Researcher: A tyrosine sits among the leucines and alanines of this site on ScpB, a subunit of the SMC-Scp complex from Gemmatimonadota.

The target is: MAARPHRLSAASLETLAIIAYRQPIGRAEIEEIRGVNVGGVLKSLHERGLIDVVGRGEGLGRPLLYGTTPLFLEQFALRHLEELPRADELAVALRAEPRPL

The starting minibinder is: SEELVERVREELDRFFRLIRRGVRELRRKGRPSREDYERLLERVRAVREAIEGSEEIKAIEDEPLYIKVFVLDLWLRGLEKELEAQ

Modelled complex:
Amino acid sequence: MAARPHRLSAASLETLAIIAYRQPIGRAEIEEIRGVNVGGVLKSLHERGLIDVVGRGEGLGRPLLYGTTPLFLEQFALRHLEELPRADELAVALRAEPRPL
Amino acid sequence: SEELVERVREELDRFFRLIRRGVRELRRKGRPSREDYERLLERVRAVREAIEGSEEIKAIEDEPLYIKVFVLDLWLRGLEKELEAQ
């Protein structure tokens, strides 16, 4: 019987979903959304290759910003990120004036 | 079961595309009304509840499906926040 891969915890899946939904995103905002510390979860997701640093925030401190990797897309059966709804799409759609398309 | 999960993932992908189209249509109408928000919220909730109400789907514990469901939950929370701001 082949060994099964380790499953992600609920905490890891929730954190991963937040990153996929709002990337690029920093640790502080992830913690605000989750209501708990995420340092260990971020380290675990990074070690698994599912997230990576994709930039730094603007301003003083220049916090690390996270995003999902190509491995995330493969393991979660996504051809590209646009298959998921994004936070910025929702905010624009619900607040902005109409635009010609 | 593997076939069931695949069908559910495909249907959820189709639903995401329908949501995006609905959101674009709301943008074209101008500023969405409270009723527009409520209709969109009801549609998203119905899909989420259908998935959450299926013990068979939950027993499979498919990680790609759970990610999509969590993203749907985040979107629902965003809609609820916008509705409260009205």
């Amino acid at each position: 019987m082949a060994a099964r891969p380790h499953r992600l915890s609920a905490a890891s899946l929730e954190t991963l979903a937040i990153i996929a939904y709002r990337q690029p995103i920093g640790r502080a905002e992830i913690e605000e959304i989750r209501g708990v510390n995420v340092g260990g979860v971020l380290k675990s997701l990074h070690e698994r290759g599912l997230i990576d640093v994709v930039g730094r925030g603007e301003g003083l401190g220049r916090p690390l910003l996270y995003g999902t990797t190509p491995l995330f897309l493969e393991q979660f059966a996504l051809r590209h990120l646009e298959e998921l709804p994004r936070a910025d799409e929702l905010a624009v759609a619900l607040r902005a004036e109409p635009r010609p398309l | 079961s593997e076939e069931l999960v695949e069908r559910v993932r495909e249907e959820l992908d189709r639903f995401f595309r329908l949501i995006r189209r609905g959101v674009r249509e709301l943008r074209r109408k101008g500023r969405p009304s409270r009723e527009d928000y409520e209709r969109l919220l009801e549609r998203v909730r119905a899909v989420r509840e259908a998935i959450e109400g299926s013990e068979e789907i939950k027993a499979i514990e498919d990680e790609p499906l759970y990610i999509k469901v969590f993203v749907l939950d985040l979107w629902l929370r965003g809609l609820e926040k916008e509705l409260e701001a009205q």

How do they meet?

Modeller: All structures and outcomes here come from computation, and none is a measurement. The binder's fourth helix lies along target Leu13, Ala17 and that tyrosine, Tyr21, reaching Leu90 and Leu94. Its first helix covers target Leu84, Pro85 and Ala93.

Researcher: What does L65A/D73K/G78D, in the fourth helix, do?

Modeller: It scores far above the start and becomes the reference, our running best. Binder Gly78 only grazes target Leu90, whereas Asp78 rests against it, hydrogen-bonds to Tyr21 and forms a salt bridge with Arg22. Positions 65 and 73 make no steady contact, so Asp78 is the likeliest contributor, though the mutations come together and the pose shifts.

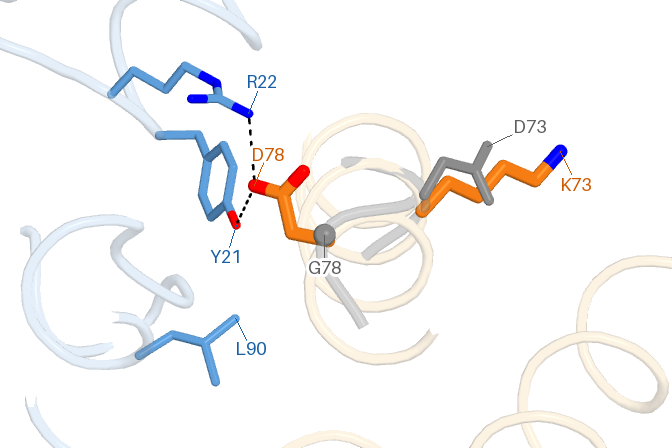
G78D and D73K with target Tyr21, Arg22 and Leu90; old side chains are gray, new ones orange and target residues blue. These views use one predicted model apiece and draw its polar contacts as dashes; the text goes by what most predictions agree on, which may be fewer bonds.

Researcher: And E82R, further along that helix?

Modeller: Predicted affinity is about the same, so the reference stays. Arginine keeps the glutamate's contact with target Leu94 and adds Leu90. Charge seems to matter little here.

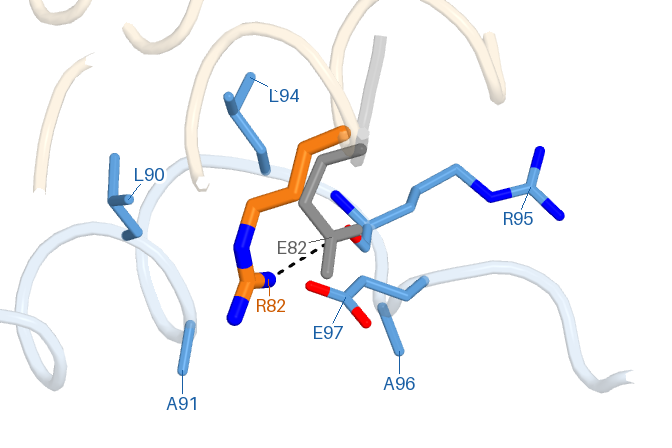
E82R with target Leu90 and Leu94.

Researcher: What about L79Q?

Modeller: This mutant comes out far behind in the prediction. Binder Leu79 lies against target Leu90 and Leu94; glutamine keeps only Leu90, and the pose shifts. A polar amide probably suits this greasy patch poorly.

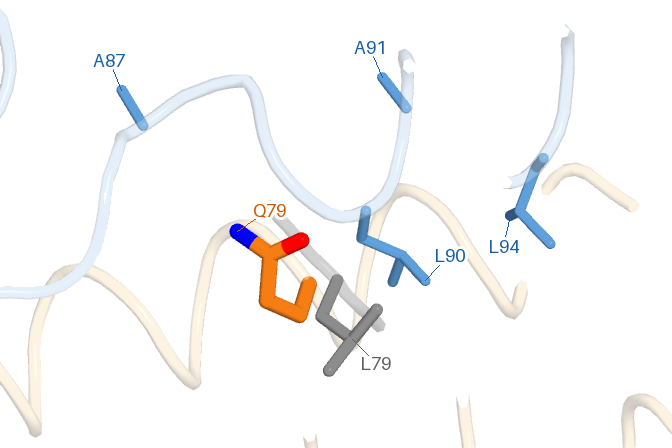
L79Q with target Leu90 and Leu94.

Researcher: How does K68I/Q86K fare?

Modeller: It underperforms in silico. Binder position 68 trades a salt bridge with target Glu83 for contact with Leu78 and Leu84. Binder Lys86, replacing a glutamine with no steady contact, hydrogen-bonds to the target's Leu94 backbone. Losing the charge pair may be the cost, but neither mutation is isolated.

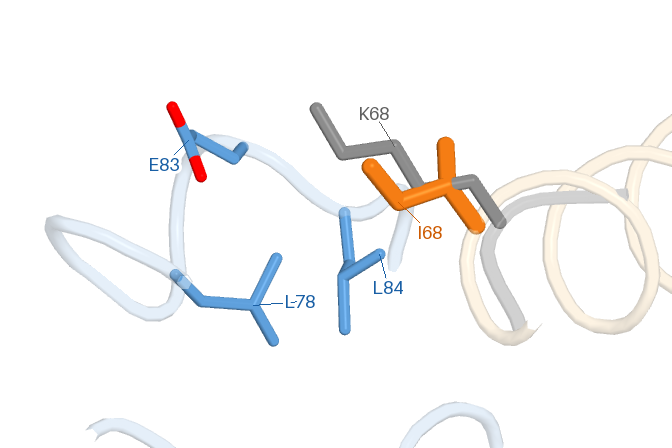
K68I with target Leu78, Glu83 and Leu84.

Researcher: What happens when two acids swap lengths in D78E/E82D?

Modeller: Predicted affinity is much lower. Binder Glu78 keeps the aspartate's bonds to target Tyr21 and Arg22 but loses its packing against Tyr21 and Leu90, while the shortened residue 82 hardly reaches Leu94. Fit appears to count as well as charge, though either mutation could be responsible.

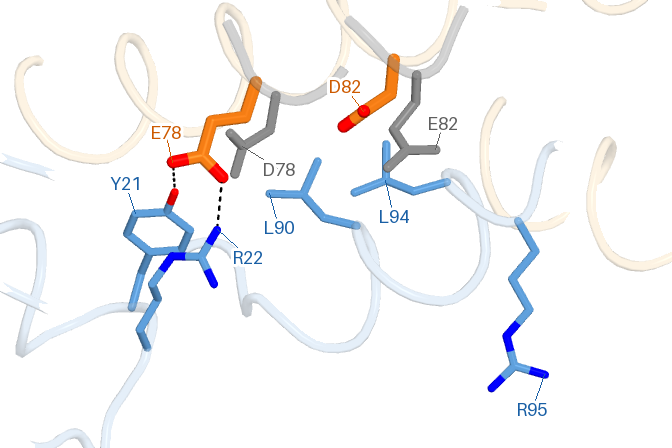
D78E and E82D with target Tyr21, Arg22, Leu90 and Leu94.

Researcher: And D78V alone?

Modeller: It scores far below the reference. Valine can make neither the hydrogen bond to target Tyr21 nor the salt bridge with Arg22, and only brushes them. Binder Phe70 also loses target Ala17. This single mutation supports the value of Asp78.

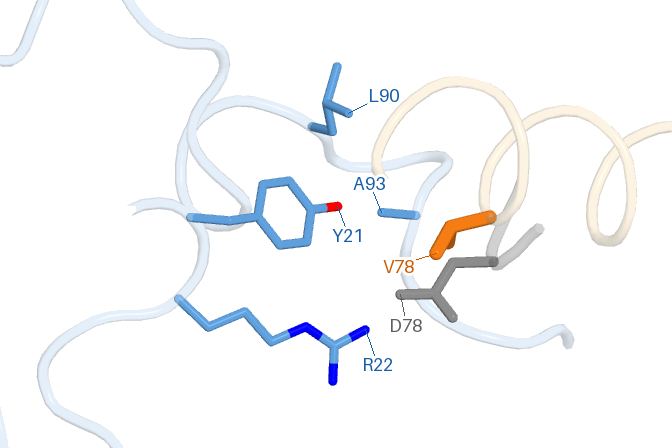
D78V with target Tyr21, Arg22 and Leu90.

Researcher: What does R9Y/L79M give?

Modeller: The pair comes out behind in the prediction. Binder position 9, in the first helix, goes from skimming target Ala77 to skimming Phe76. Met79 holds target Leu90 but lets go of Leu94, as glutamine does. Leucine's branched shape may fit better, although the tyrosine could also contribute.

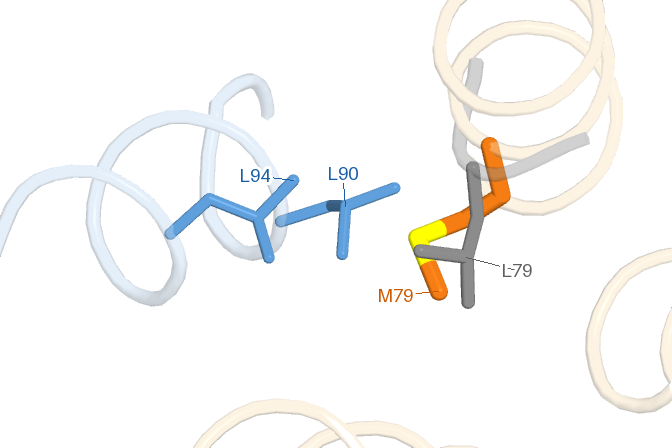
L79M with target Leu90 and Leu94.

Researcher: How about I67L/D78Y?

Modeller: It underperforms badly in silico, with no reliable pose from which to read new contacts. In the reference, binder Ile67 nestles among target Leu13, Leu16, Ala17, Phe72 and Phe76. Leucine branches differently, and tyrosine replaces the small acid at 78 with a bulky ring, so either could disrupt the fit.

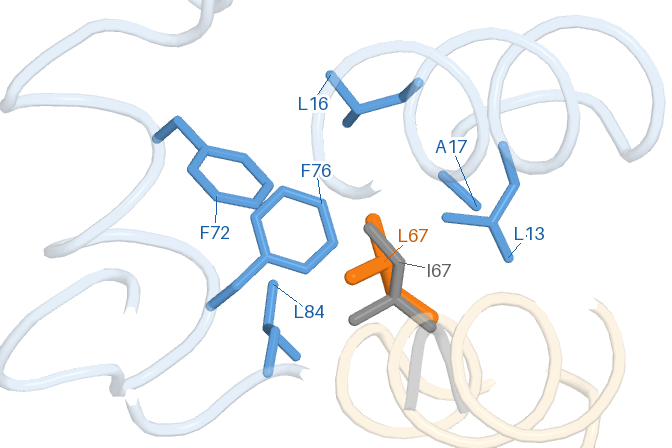
I67L with target Leu13, Leu16, Ala17, Phe72 and Phe76.

Researcher: What of L74K, midway along the fourth helix?

Modeller: Its predicted affinity is far lower. Binder Leu74 covers target Ala17, Ile18 and Tyr21, while lysine retains only Ile18. A charge on this nonpolar surface is probably costly, and new backbone hydrogen bonds elsewhere do not compensate.

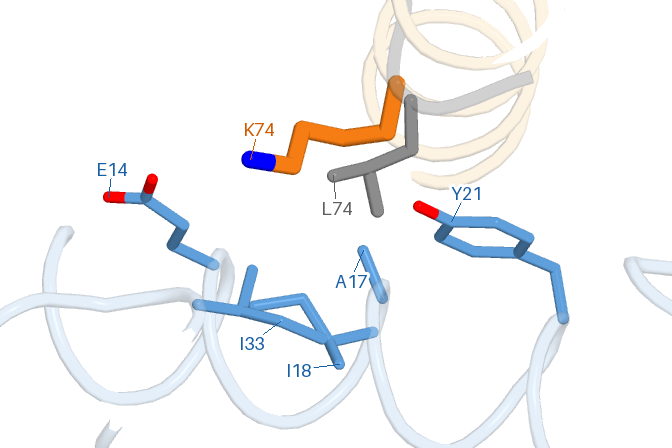
L74K with target Ala17, Ile18 and Tyr21.

Researcher: And F70L, one turn back?

Modeller: It scores above the reference and takes its place. Leucine keeps the ring's contacts with target Leu13 and Ala17 and drops Glu14. A smaller side chain may settle more easily, but the contacts alone do not explain the gain.

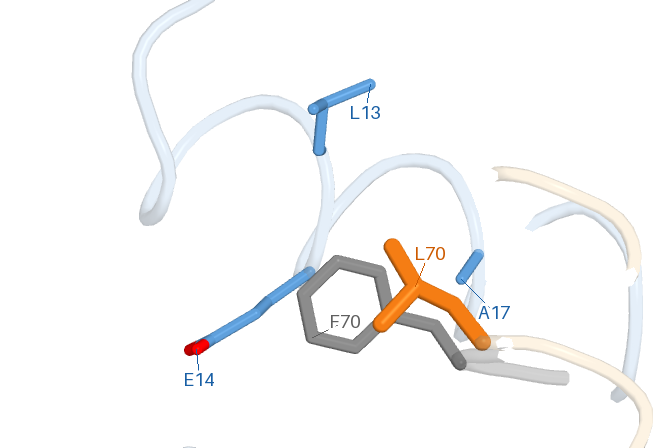
F70L with target Leu13, Glu14 and Ala17.

Researcher: What does F16I/P64G do?

Modeller: It comes out ahead in the prediction and is the new reference. Binder Phe16 spans target Glu83, Leu84 and Pro85; isoleucine touches just Pro85. Binder position 64 largely gives up target Pro5 and Phe76, and Leu79 loses Leu94. Meanwhile binder Arg20 gains hydrogen bonds to the backbone of target Glu82 and Leu84, plus a salt bridge with Glu89. Less bulk may let that arginine settle, but neither mutation can be credited alone.

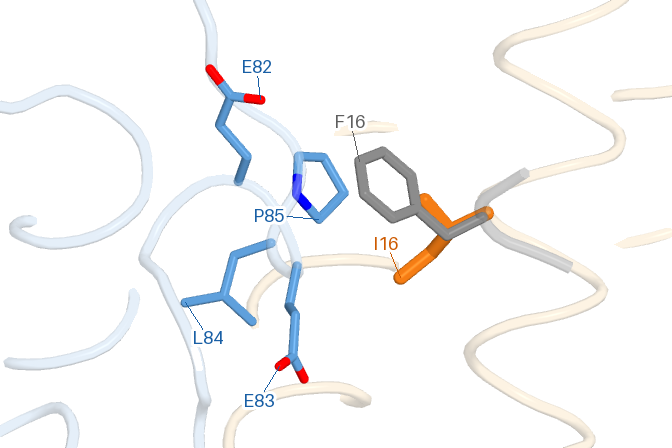
F16I with target Glu83, Leu84 and Pro85.

Researcher: And E63L, near the start of the fourth helix?

Modeller: It scores level with the reference and is not kept. The glutamate's hydrogen bond to the target's Leu8 backbone gives way to leucine contact with Leu13, while Phe76 stays in touch. The exchange seems even.

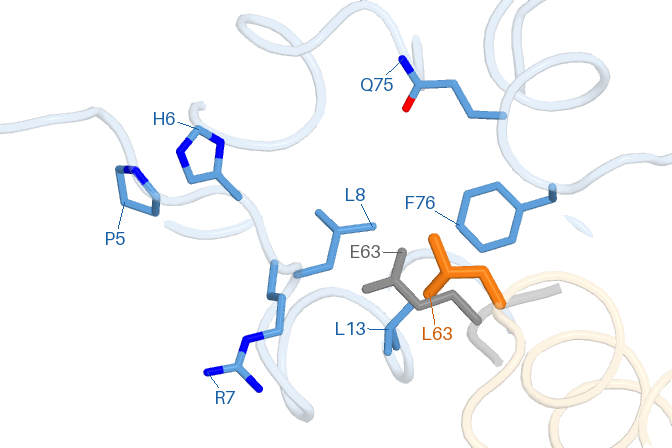
E63L with target Leu8, Leu13 and Phe76.

Researcher: How does W75F/E82F compare?

Modeller: Predicted affinity is essentially unchanged, and the reference stands. Binder Phe75 covers target Tyr21, Pro85 and Leu90 just as tryptophan does, and Phe82 still meets Leu94. The smaller ring at 75 appears sufficient in this pairing.

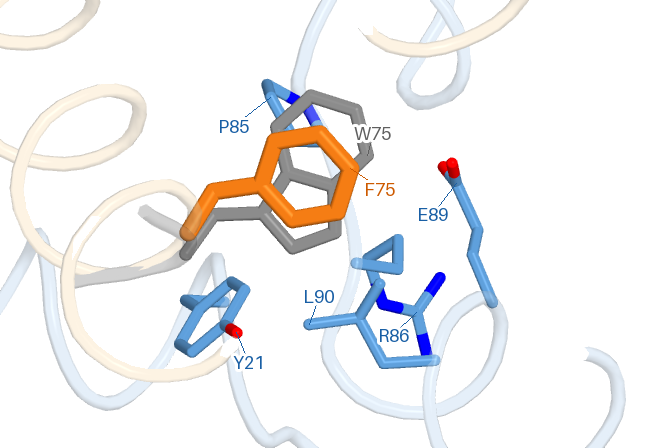
W75F with target Tyr21, Pro85 and Leu90.

Researcher: What about R27A/K68F/L79F?

Modeller: This mutant underperforms in silico. Binder Ala27 scarcely reaches target Ala93, which the arginine leans on. Binder Phe68 keeps target Leu84 but forfeits the Glu83 salt bridge, and Phe79 still touches Leu90. Both mutants lacking Lys68 fall behind, which suggests its charge helps, though both carry other mutations.

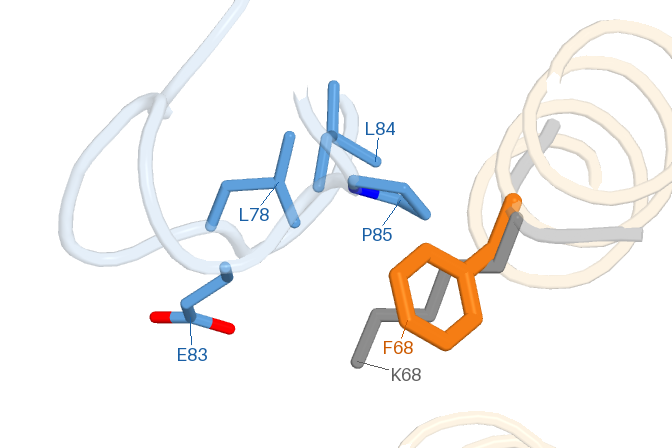
K68F with target Glu83 and Leu84.

Researcher: And the reversal, L70F?

Modeller: It ties in the prediction, so leucine stays. Leucine now touches target Leu13, Glu14 and Ala17; the ring swaps Leu13 for Ile18, and binder Tyr66 gains a hydrogen bond to target Glu14. Leucine's earlier advantage seems to depend on the surrounding sequence.

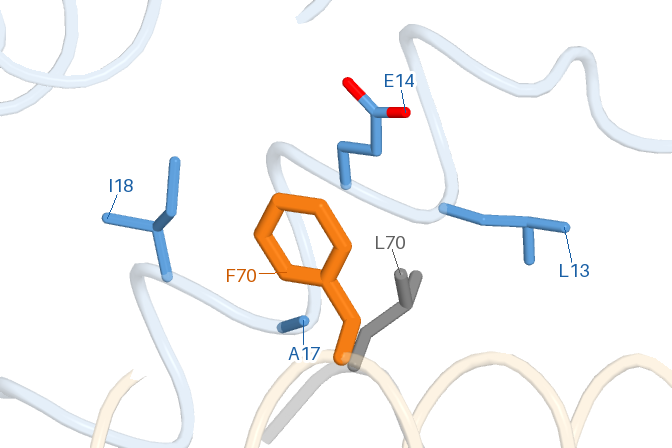
L70F with target Leu13, Glu14, Ala17 and Ile18.

Researcher: What does R31A, in a binder loop, change?

Modeller: It scores about the same and is not adopted. The arginine only grazes target Arg99 and alanine makes no steady contact, so there is apparently little to lose.

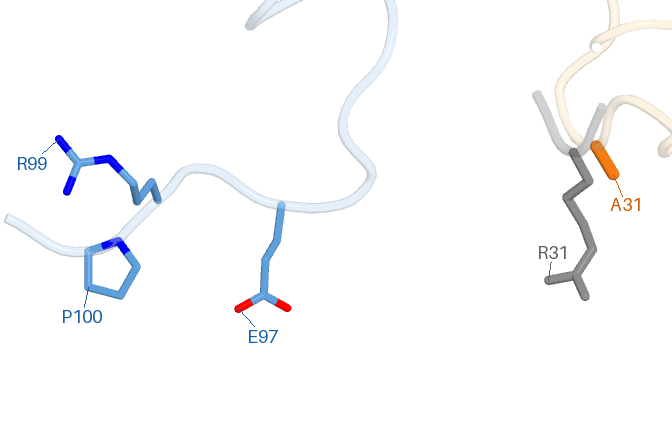
R31A with target Arg99.

Researcher: Which design is best overall?

Modeller: The one carrying F16I/P64G/L65A/F70L/D73K/G78D. It scores far above the start, with a confidently predicted interface.

Its sequence is: SEELVERVREELDRFIRLIRRGVRELRRKGRPSREDYERLLERVRAVREAIEGSEEIKAIEDEGAYIKVLVLKLWLRDLEKELEAQ

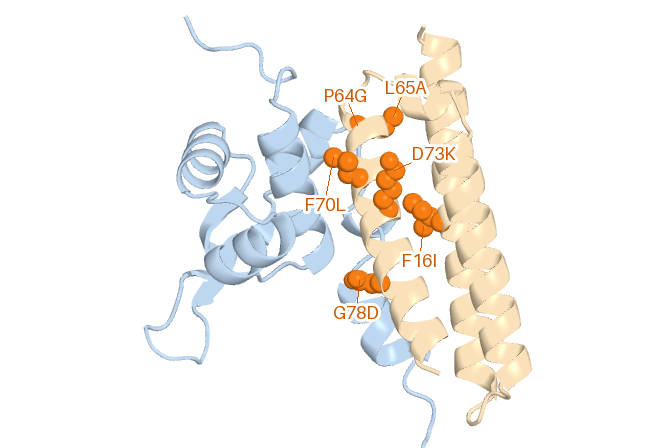
The final complex, with the target pale blue, the binder pale orange and side chains that differ from the start as orange spheres.

Researcher: So what does this target want from a binder?

Modeller: The predictions favor a nonpolar helical face with well-placed charges beside it. Binder Ile67, Leu70, Val71 and Leu74 cover the target surface around Ala17, an aromatic ring at 75 meets Tyr21 and Pro85, and Leu79 rests on Leu90. Position 78 favors aspartate, which engages target Tyr21 and Arg22 while still packing closely. Binder Lys68 pairs with target Glu83, and Arg20 with Glu89 and the nearby backbone, although neither is tested alone.

Binder positions 31, 63 and 82 tolerate some variety, and extra bulk at 16 or 70 shows no benefit. The predictions argue against lysine at 74, glutamine at 79 and valine at 78. Less certainly, they also disfavor other replacements for Asp78 or Leu79, and trading Lys68 for a hydrophobic side chain.